Target, a Rieske domain-containing protein from Sphingomonadales: MSDWVAAAPLDQLQRKKKLVVQVNGEDVLVCLFEGEVYAMADLCVHKHKRLSKGLIFQGKMICPGHQWAFDLKTGWEQQWSRCQPVYDTRVVDGTVEIFPVPRIIDSNPEGCAVQVG

Starting binder, a nanobody (VHH) of 124 residues: QVQLVESGGGLVQTGDSLRLSCAASGRTASIVAMGWFRQAPGKERELVAAILVLTGIQYYADFAKGRFTISRDNAKNMLYLRMSSLKPEDTAVYYCAAIERIEDGDEVHYYEYWGQGTQVTVSS

Predicted starting complex, target first:
């Protein structure tokens, strides 16, 4: 049974905008955009470049390699119908927490899939 | 450094069209995104449209969809905004902006550059 894990202080995320934390042995990018916290796998599904080295732009996480643009909420990459895994987040007592199993996964060639239970 | 110079603003009437231009110079090879922003007196600066340099993917604010078109000439390092069906509420100073990505060892830095702005005034 999985439980929420503490990832970072919210005030640290507010200052840095992007952080990489380890969740169940995986590097997870945690970021802040327009007051909302998002989390996704740090290794880009395309060529494994680090999304943490990329740019948050217009609700997307832009990979620094080939500018694949992953929707922060859904992980959807429209050009190639691929999906970056997305984790649920919450804030409890000034701490950002992550649910350690991705809610959304890449289901190539179908794109984004919600992970069942 | 990157320098951005806007041109093409002016006074026009409701319903008119206008094309803004932005010339980028300096260290332009590291630019990864460009865009147009606007600011009316007493209001916060807001996105109008943006474009990713490598892929050409375009983003538009809701008020711009269907009326404004962003484009970029890579060879000339020019960014354009074609505005049609202009309304008095489009009156603002329009700014060109660019985002540069620089790698320094293991670190990556993003720098924002802004032009001086060009005034667009739409009379009723």
């Amino acid at each position: 049974m999985s439980d929420w894990v503490a990832a970072a202080p919210l005030d640290q995320l507010q200052r840095k905008k992007k952080l990489v934390v380890q969740v169940n042995g995986e590097d997870v990018l945690v970021c802040l955009f327009e007051g909302e916290v998002y989390a996704m796998a740090d290794l880009c599904v395309h060529k494994h470049k680090r999304l943490s080295k990329g740019l948050i732009f217009q609700g997307k996480m832009i990979c620094p390699g080939h500018q694949w643009a992953f929707d922060l909420k859904t992980g959807w990459e429209q050009q190639w119908s691929r999906c970056q895994p997305v984790y649920d987040t919450r804030v409890v007592d000034g701490t950002v927490e992550i649910f350690p199993v991705p809610r959304i996964i890449d289901s190539n060639p179908e794109g984004c899939a919600v992970q069942v239970g | 450094q990157v320098q951005l110079v806007e041109s093409g603003g002016g006074l026009v009437q409701t319903g008119d069209s206008l094309r803004l231009s932005c010339a980028a110079s300096g260290r332009t090879a590291s630019i990864v995104a460009m865009g147009w922003f606007r600011q009316a007196p007493g209001k916060e600066r807001e996105l109008v449209a943006a474009i990713l340099v490598l892929t050409g993917i375009q983003y538009y604010a809701d008020f711009a969809k269907g009326r404004f078109t962003i484009s970029r000439d890579n060879a000339k390092n020019m960014l354009y905004l074609r505005m049609s069906s202009l309304k008095p509420e489009d009156t603002a100073v329009y700014y060109c902006a660019a985002i540069e990505r620089i790698e320094d060892g293991d670190e990556v830095h993003y720098y924002e550059y802004w032009g001086q702005g060009t005034q667009v005034t739409v009379s009723s």

The site on the target takes in strand residues L55, F57, K60, I62 and Q67, helical K53, and loop residues including G54, Q58, H66 and Q79. At the outset, the binder's A33, A50, L52, Y59 and I99 surround target F57. Its CDR2 also lies against target Q67, while R101 and Y110 in CDR3 hydrogen-bond to the target backbone within K53 to L55. Numbering is sequential along each chain, not by an antibody scheme, and substitutions always refer to the binder.

All structures and outcomes here are computed from models of the interface, not measured. Each design is compared with its parent, the best design up to that point.

R101L/G105Y is predicted to impair binding severely, and the binder can no longer be placed reliably on the target. In the parent's CDR3, R101 hydrogen-bonds to the backbone of target K53, which a leucine side chain cannot do. G105 has no stable contact, but replacing a glycine with a bulky ring may restrict the loop's shape. Either could contribute, and neither is kept.

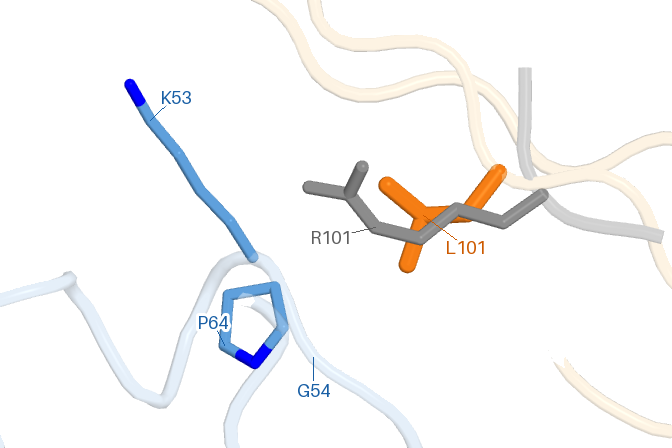
R101L beside target K53, G54 and P64, with the old side chain gray, the new one orange and the target's residues blue. These views use one predicted model apiece and draw its polar contacts as dashes; the discussion ignores those that don't recur across predictions.

With A33V, predicted affinity rises. This CDR1 position rests against target F57 both before and after, and valine's extra methyl groups probably fill the space beside the ring better. The binder's L52 loses contact with F57, and its Y59 with target Q58, but the net effect is favorable. This design becomes the parent.

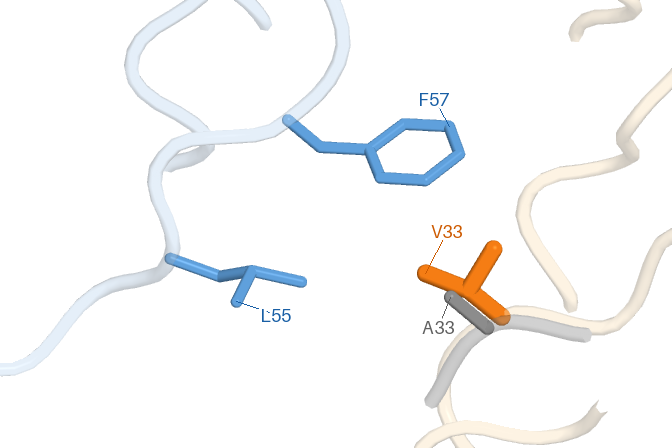
A33V with target L55 and F57.

I57L leaves predicted binding about where it was. Isoleucine and leucine at this CDR2 position both lean on target Q79, so moving the branch point seems to matter little here. The parent stays as it is.

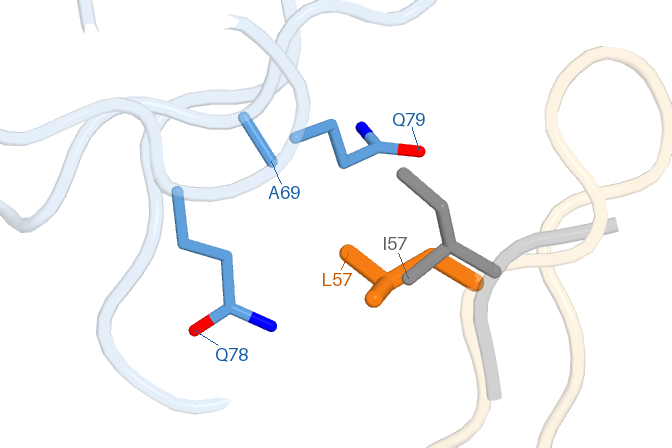
I57L with target A69, Q78 and Q79.

L52I is predicted to be harmless, though no real gain. Either side chain in CDR2 sits against target I62 and Q67. Around it, the binder's V32 trades a backbone hydrogen bond to Q67 for packing, its R101 gives up the bond to target K53 and rests on P64, and its I57 loosens from target Q79. These shifts appear to cancel, and the substitution is not adopted.

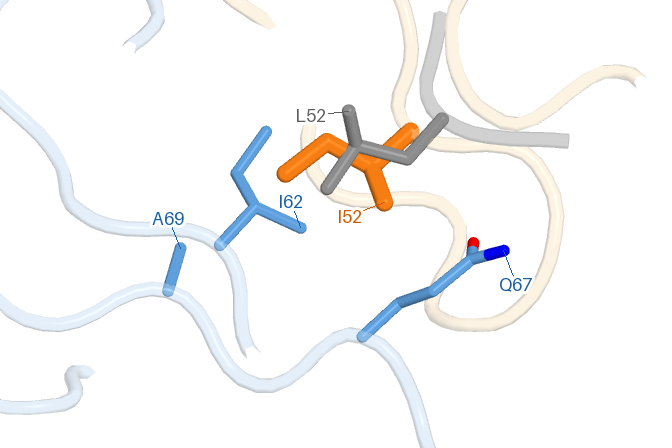
L52I with target I62, Q67 and A69.

For Y59I/I99L/Y110N, the modelled interaction gets far weaker and no dependable complex emerges. The parent's Y59 lies against target K60, its I99 against L55 and F57, and its Y110 covers G54 and L55 while bonding to the backbone there. Removing both aromatic rings and reshaping I99 probably takes away too much fitted surface, although the blame cannot be divided. The design is dropped.

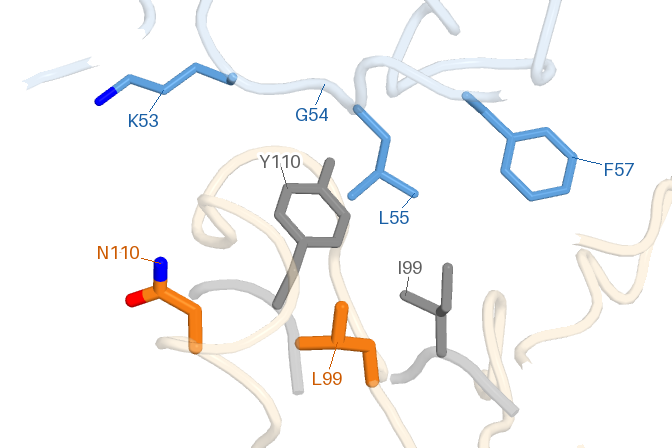
Y110N and I99L with target K53, G54, L55 and F57.

R101L on its own is predicted to be harmful. Leucine settles against target G54, but arginine's hydrogen bond to the K53 backbone is gone. The binder's D106 also loses its bond to K53, and its Y110 lets go of the K53 and L55 backbone while gaining a bond to target K18. In this parent, arginine seems to support a polar network worth more than the new packing, so it stays.

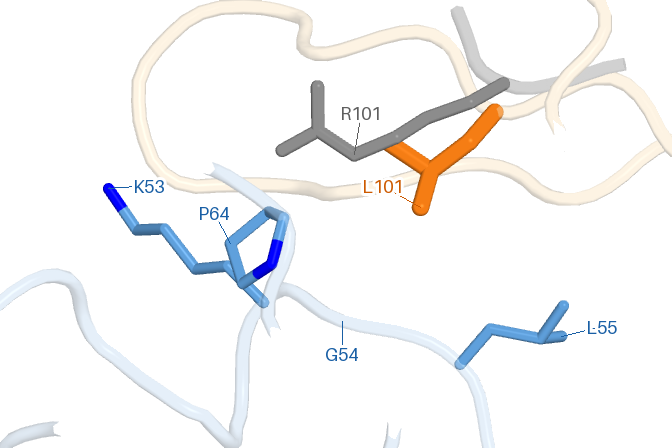
R101L with target K53, G54, L55 and P64.

Y110D makes predicted affinity fall sharply, leaving the binder without a credible position on the target. Tyrosine offers a broad ring to target G54 and L55 and donates hydrogen bonding to the nearby backbone. Aspartate is short, charged and unable to donate to backbone carbonyls, which plausibly explains the loss even with target lysines nearby. Y110 is retained.

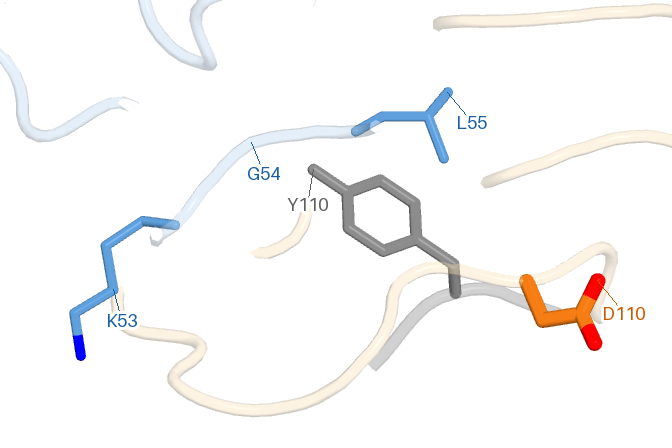
Y110D with target K53, G54 and L55.

L52I/Y59F is predicted to improve binding. The binder's I52 keeps its contacts with target I62 and Q67, and V32 and R101 shift as they did with L52I alone. Where the parent's Y59 in CDR2 reaches only target K60, phenylalanine lies against F57, Q58 and K60. Since L52I alone was neutral, the gain most likely comes from Y59F, whose ring may seat better without a hydroxyl. Both substitutions carry forward.

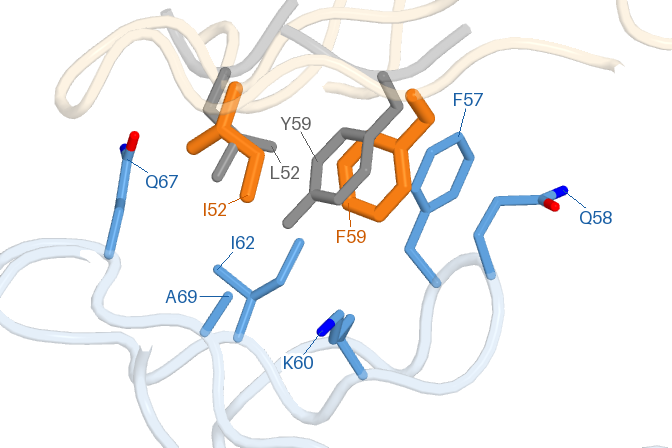
Y59F and L52I with target F57, Q58, K60, I62, Q67 and A69.

A50P/I52F/I57F is predicted to bind much more weakly. In CDR2, P50 still touches target F57, F52 adds that ring to its contacts, and the phenylalanine at binder position 57 reaches target Q79. The binder's V32 and R101 recover their earlier hydrogen bonds, but its F59 is drawn off target F57 and Q58. Crowding by the new rings or backbone strain from proline may be responsible, and the parent is unchanged.

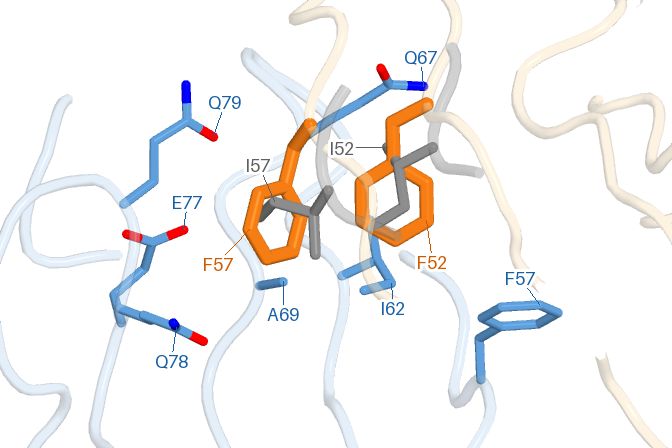
I52F and I57F with target F57, I62, Q67, A69, E77, Q78 and Q79.

A50G weakens the modelled interaction. Alanine's methyl group touches target F57, whereas glycine makes no lasting contact. Even this small piece of nonpolar surface appears to count, and glycine may also loosen the backbone. A50 stays.

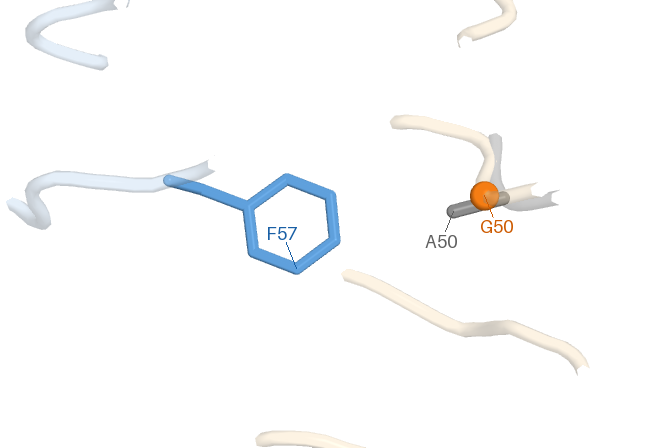
A50G with target F57.

I57L/R101L/E103S is predicted to bind more tightly. The binder's L57 packs against target Q78, which isoleucine only grazed, and L101 moves from arginine's resting place on target P64 to G54. Position 103 in CDR3 has no stable contact either way. The binder's V32 gains target L55 and I62, its T55 gains a hydrogen bond to Q79, and its Y110 loses one to K53.

No single substitution can be credited, since I57L was neutral and R101L harmful in an earlier parent, and E103S is untested alone. One possibility is that arginine has become cheaper to replace because its bond to target K53 is already absent. All three enter the new parent.

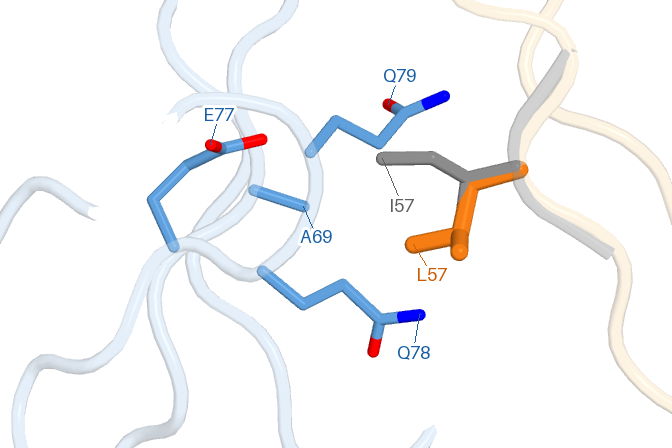
I57L with target A69, E77, Q78 and Q79.

T55S/F59Y/Y110H brings a large drop in predicted affinity. Serine in CDR2 keeps its backbone bond to target Q79 but loses threonine's side-chain bond there and its packing on Q67. Y59 touches the same residues as F59. Histidine still bonds to the target's G54 backbone and touches L55, but no longer reaches K18 or covers G54. The binder's V32 and L54 also lose target I62 and H66, respectively. The smaller side chains probably leave the interface underfilled, and the design is set aside.

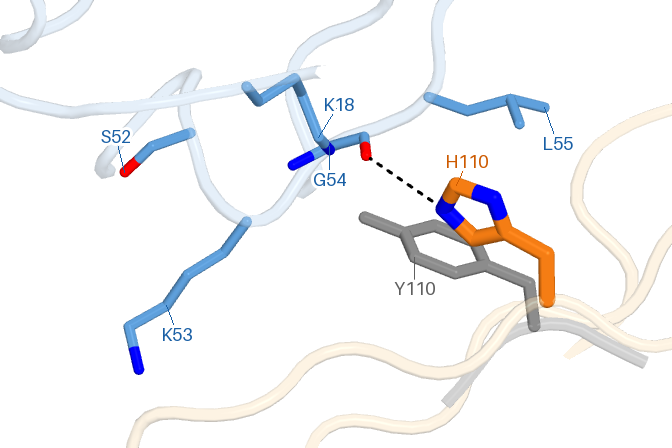
Y110H with target K18, S52, K53, G54 and L55.

A50M/T55Q is predicted to be very harmful. Methionine still meets target F57, and glutamine lies on Q67 and hydrogen-bonds to E77 and Q79. However, the backbone bond from binder position 55 to Q79 disappears, as does the contact of framework L47 with target Q58. The longer side chains may push the surfaces out of register, and neither is kept.

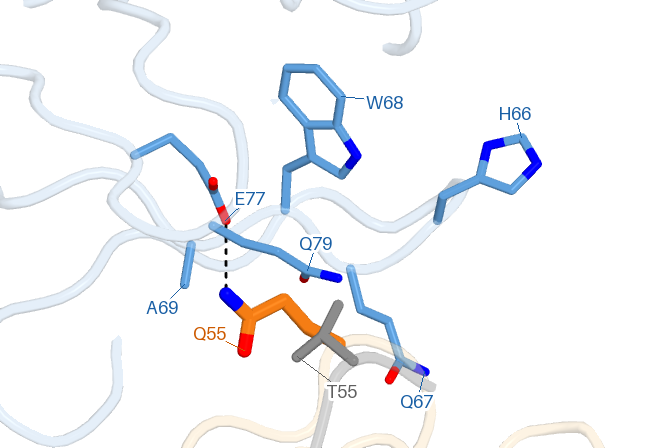
T55Q with target H66, Q67, W68, A69, E77 and Q79.

With L57K/F59H, the modelled interaction gets much weaker. Lysine only brushes target Q78 and Q79, and histidine keeps Q58 but loses F57 and K60. The binder's T55 picks up target W80 while losing its side-chain bond to Q79. Both positions seem better served by nonpolar packing, though their effects are not separated. The parent stands.

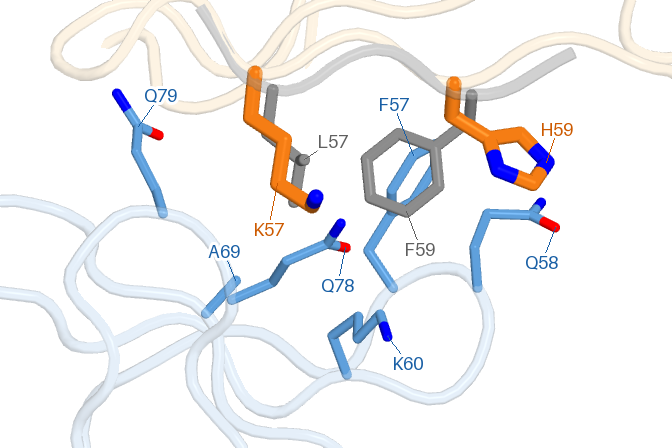
F59H and L57K with target F57, Q58, K60, A69, Q78 and Q79.

The reversion F59Y is predicted to impair binding. Both rings contact target F57, Q58 and K60, so the contacts do not explain the difference. The hydroxyl may be partly buried without a good partner. This supports the earlier reading of Y59F, and phenylalanine remains.

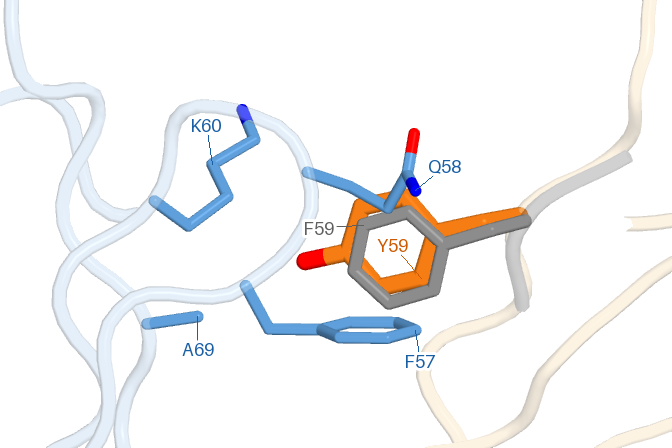
F59Y with target F57, Q58, K60 and A69.

Under T55R, predicted affinity falls steeply. Arginine lies along target H66, Q67 and Q79, hydrogen-bonds to Q79 and forms a salt bridge with E77. Yet, as with glutamine, the backbone bond to Q79 is lost. A compact residue may let the loop approach closely in a way that exposed polar contacts cannot make up for, so threonine is retained.

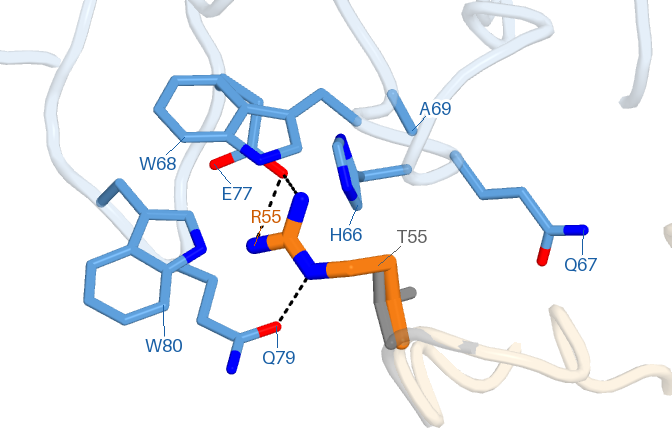
T55R with target H66, Q67, W68, A69, E77, Q79 and W80.

V53T/F59Y/D106F is predicted to bind far more weakly. Binder position 53 in CDR2 only skims target Q67 either way, and F106 in CDR3 gains a backbone hydrogen bond to target K53. Y59 holds on to target K60 but loses F57 and Q58. F59Y is already unfavorable alone, and the larger loss suggests that the other substitutions add to the damage. None is kept.

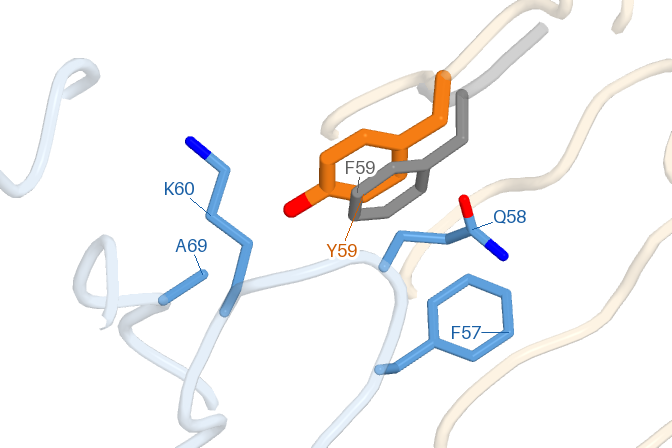
F59Y with target F57, Q58, K60 and A69.

The best design overall carries A33V/L52I/I57L/Y59F/R101L/E103S. It has a confidently modelled interface and is predicted to bind far more tightly than the starting nanobody.

Final sequence: QVQLVESGGGLVQTGDSLRLSCAASGRTASIVVMGWFRQAPGKERELVAAIIVLTGLQFYADFAKGRFTISRDNAKNMLYLRMSSLKPEDTAVYYCAAIELISDGDEVHYYEYWGQGTQVTVSS

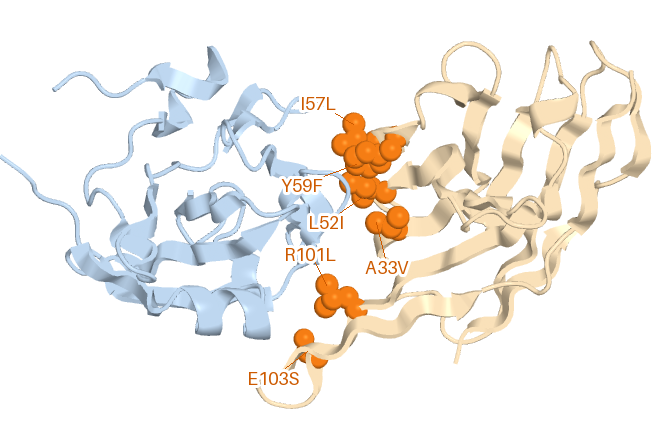
The final complex, with the target pale blue, the binder pale orange and side chains that differ from the start as orange spheres.

The predictions favor a close, nonpolar fit around target F57, supplied by the binder's V33, A50, F59 and I99. Valine is preferred to alanine at 33, and phenylalanine to tyrosine at 59. Position 50 does best with alanine, since glycine loses the contact and proline and methionine appear only in much weaker designs. Leucine or isoleucine at 52 covers target I62 and Q67, with the binder's V32 and L54 also lying against Q67.

At the edges, the models favor binder T55, compact and able to hydrogen-bond to target Q79, and binder Y110, whose ring covers target G54 and L55 and which bonds to K18 and the G54 backbone. Leucine suits binder positions 57 and 101 in the final combination, but neither helped alone. The changes to avoid are replacing Y110 with a smaller polar residue, lengthening T55, making position 59 more polar and, more tentatively, crowding CDR2 with additional rings. An extra hydrogen bond or salt bridge is not enough to raise predicted affinity when it comes at the cost of this fit.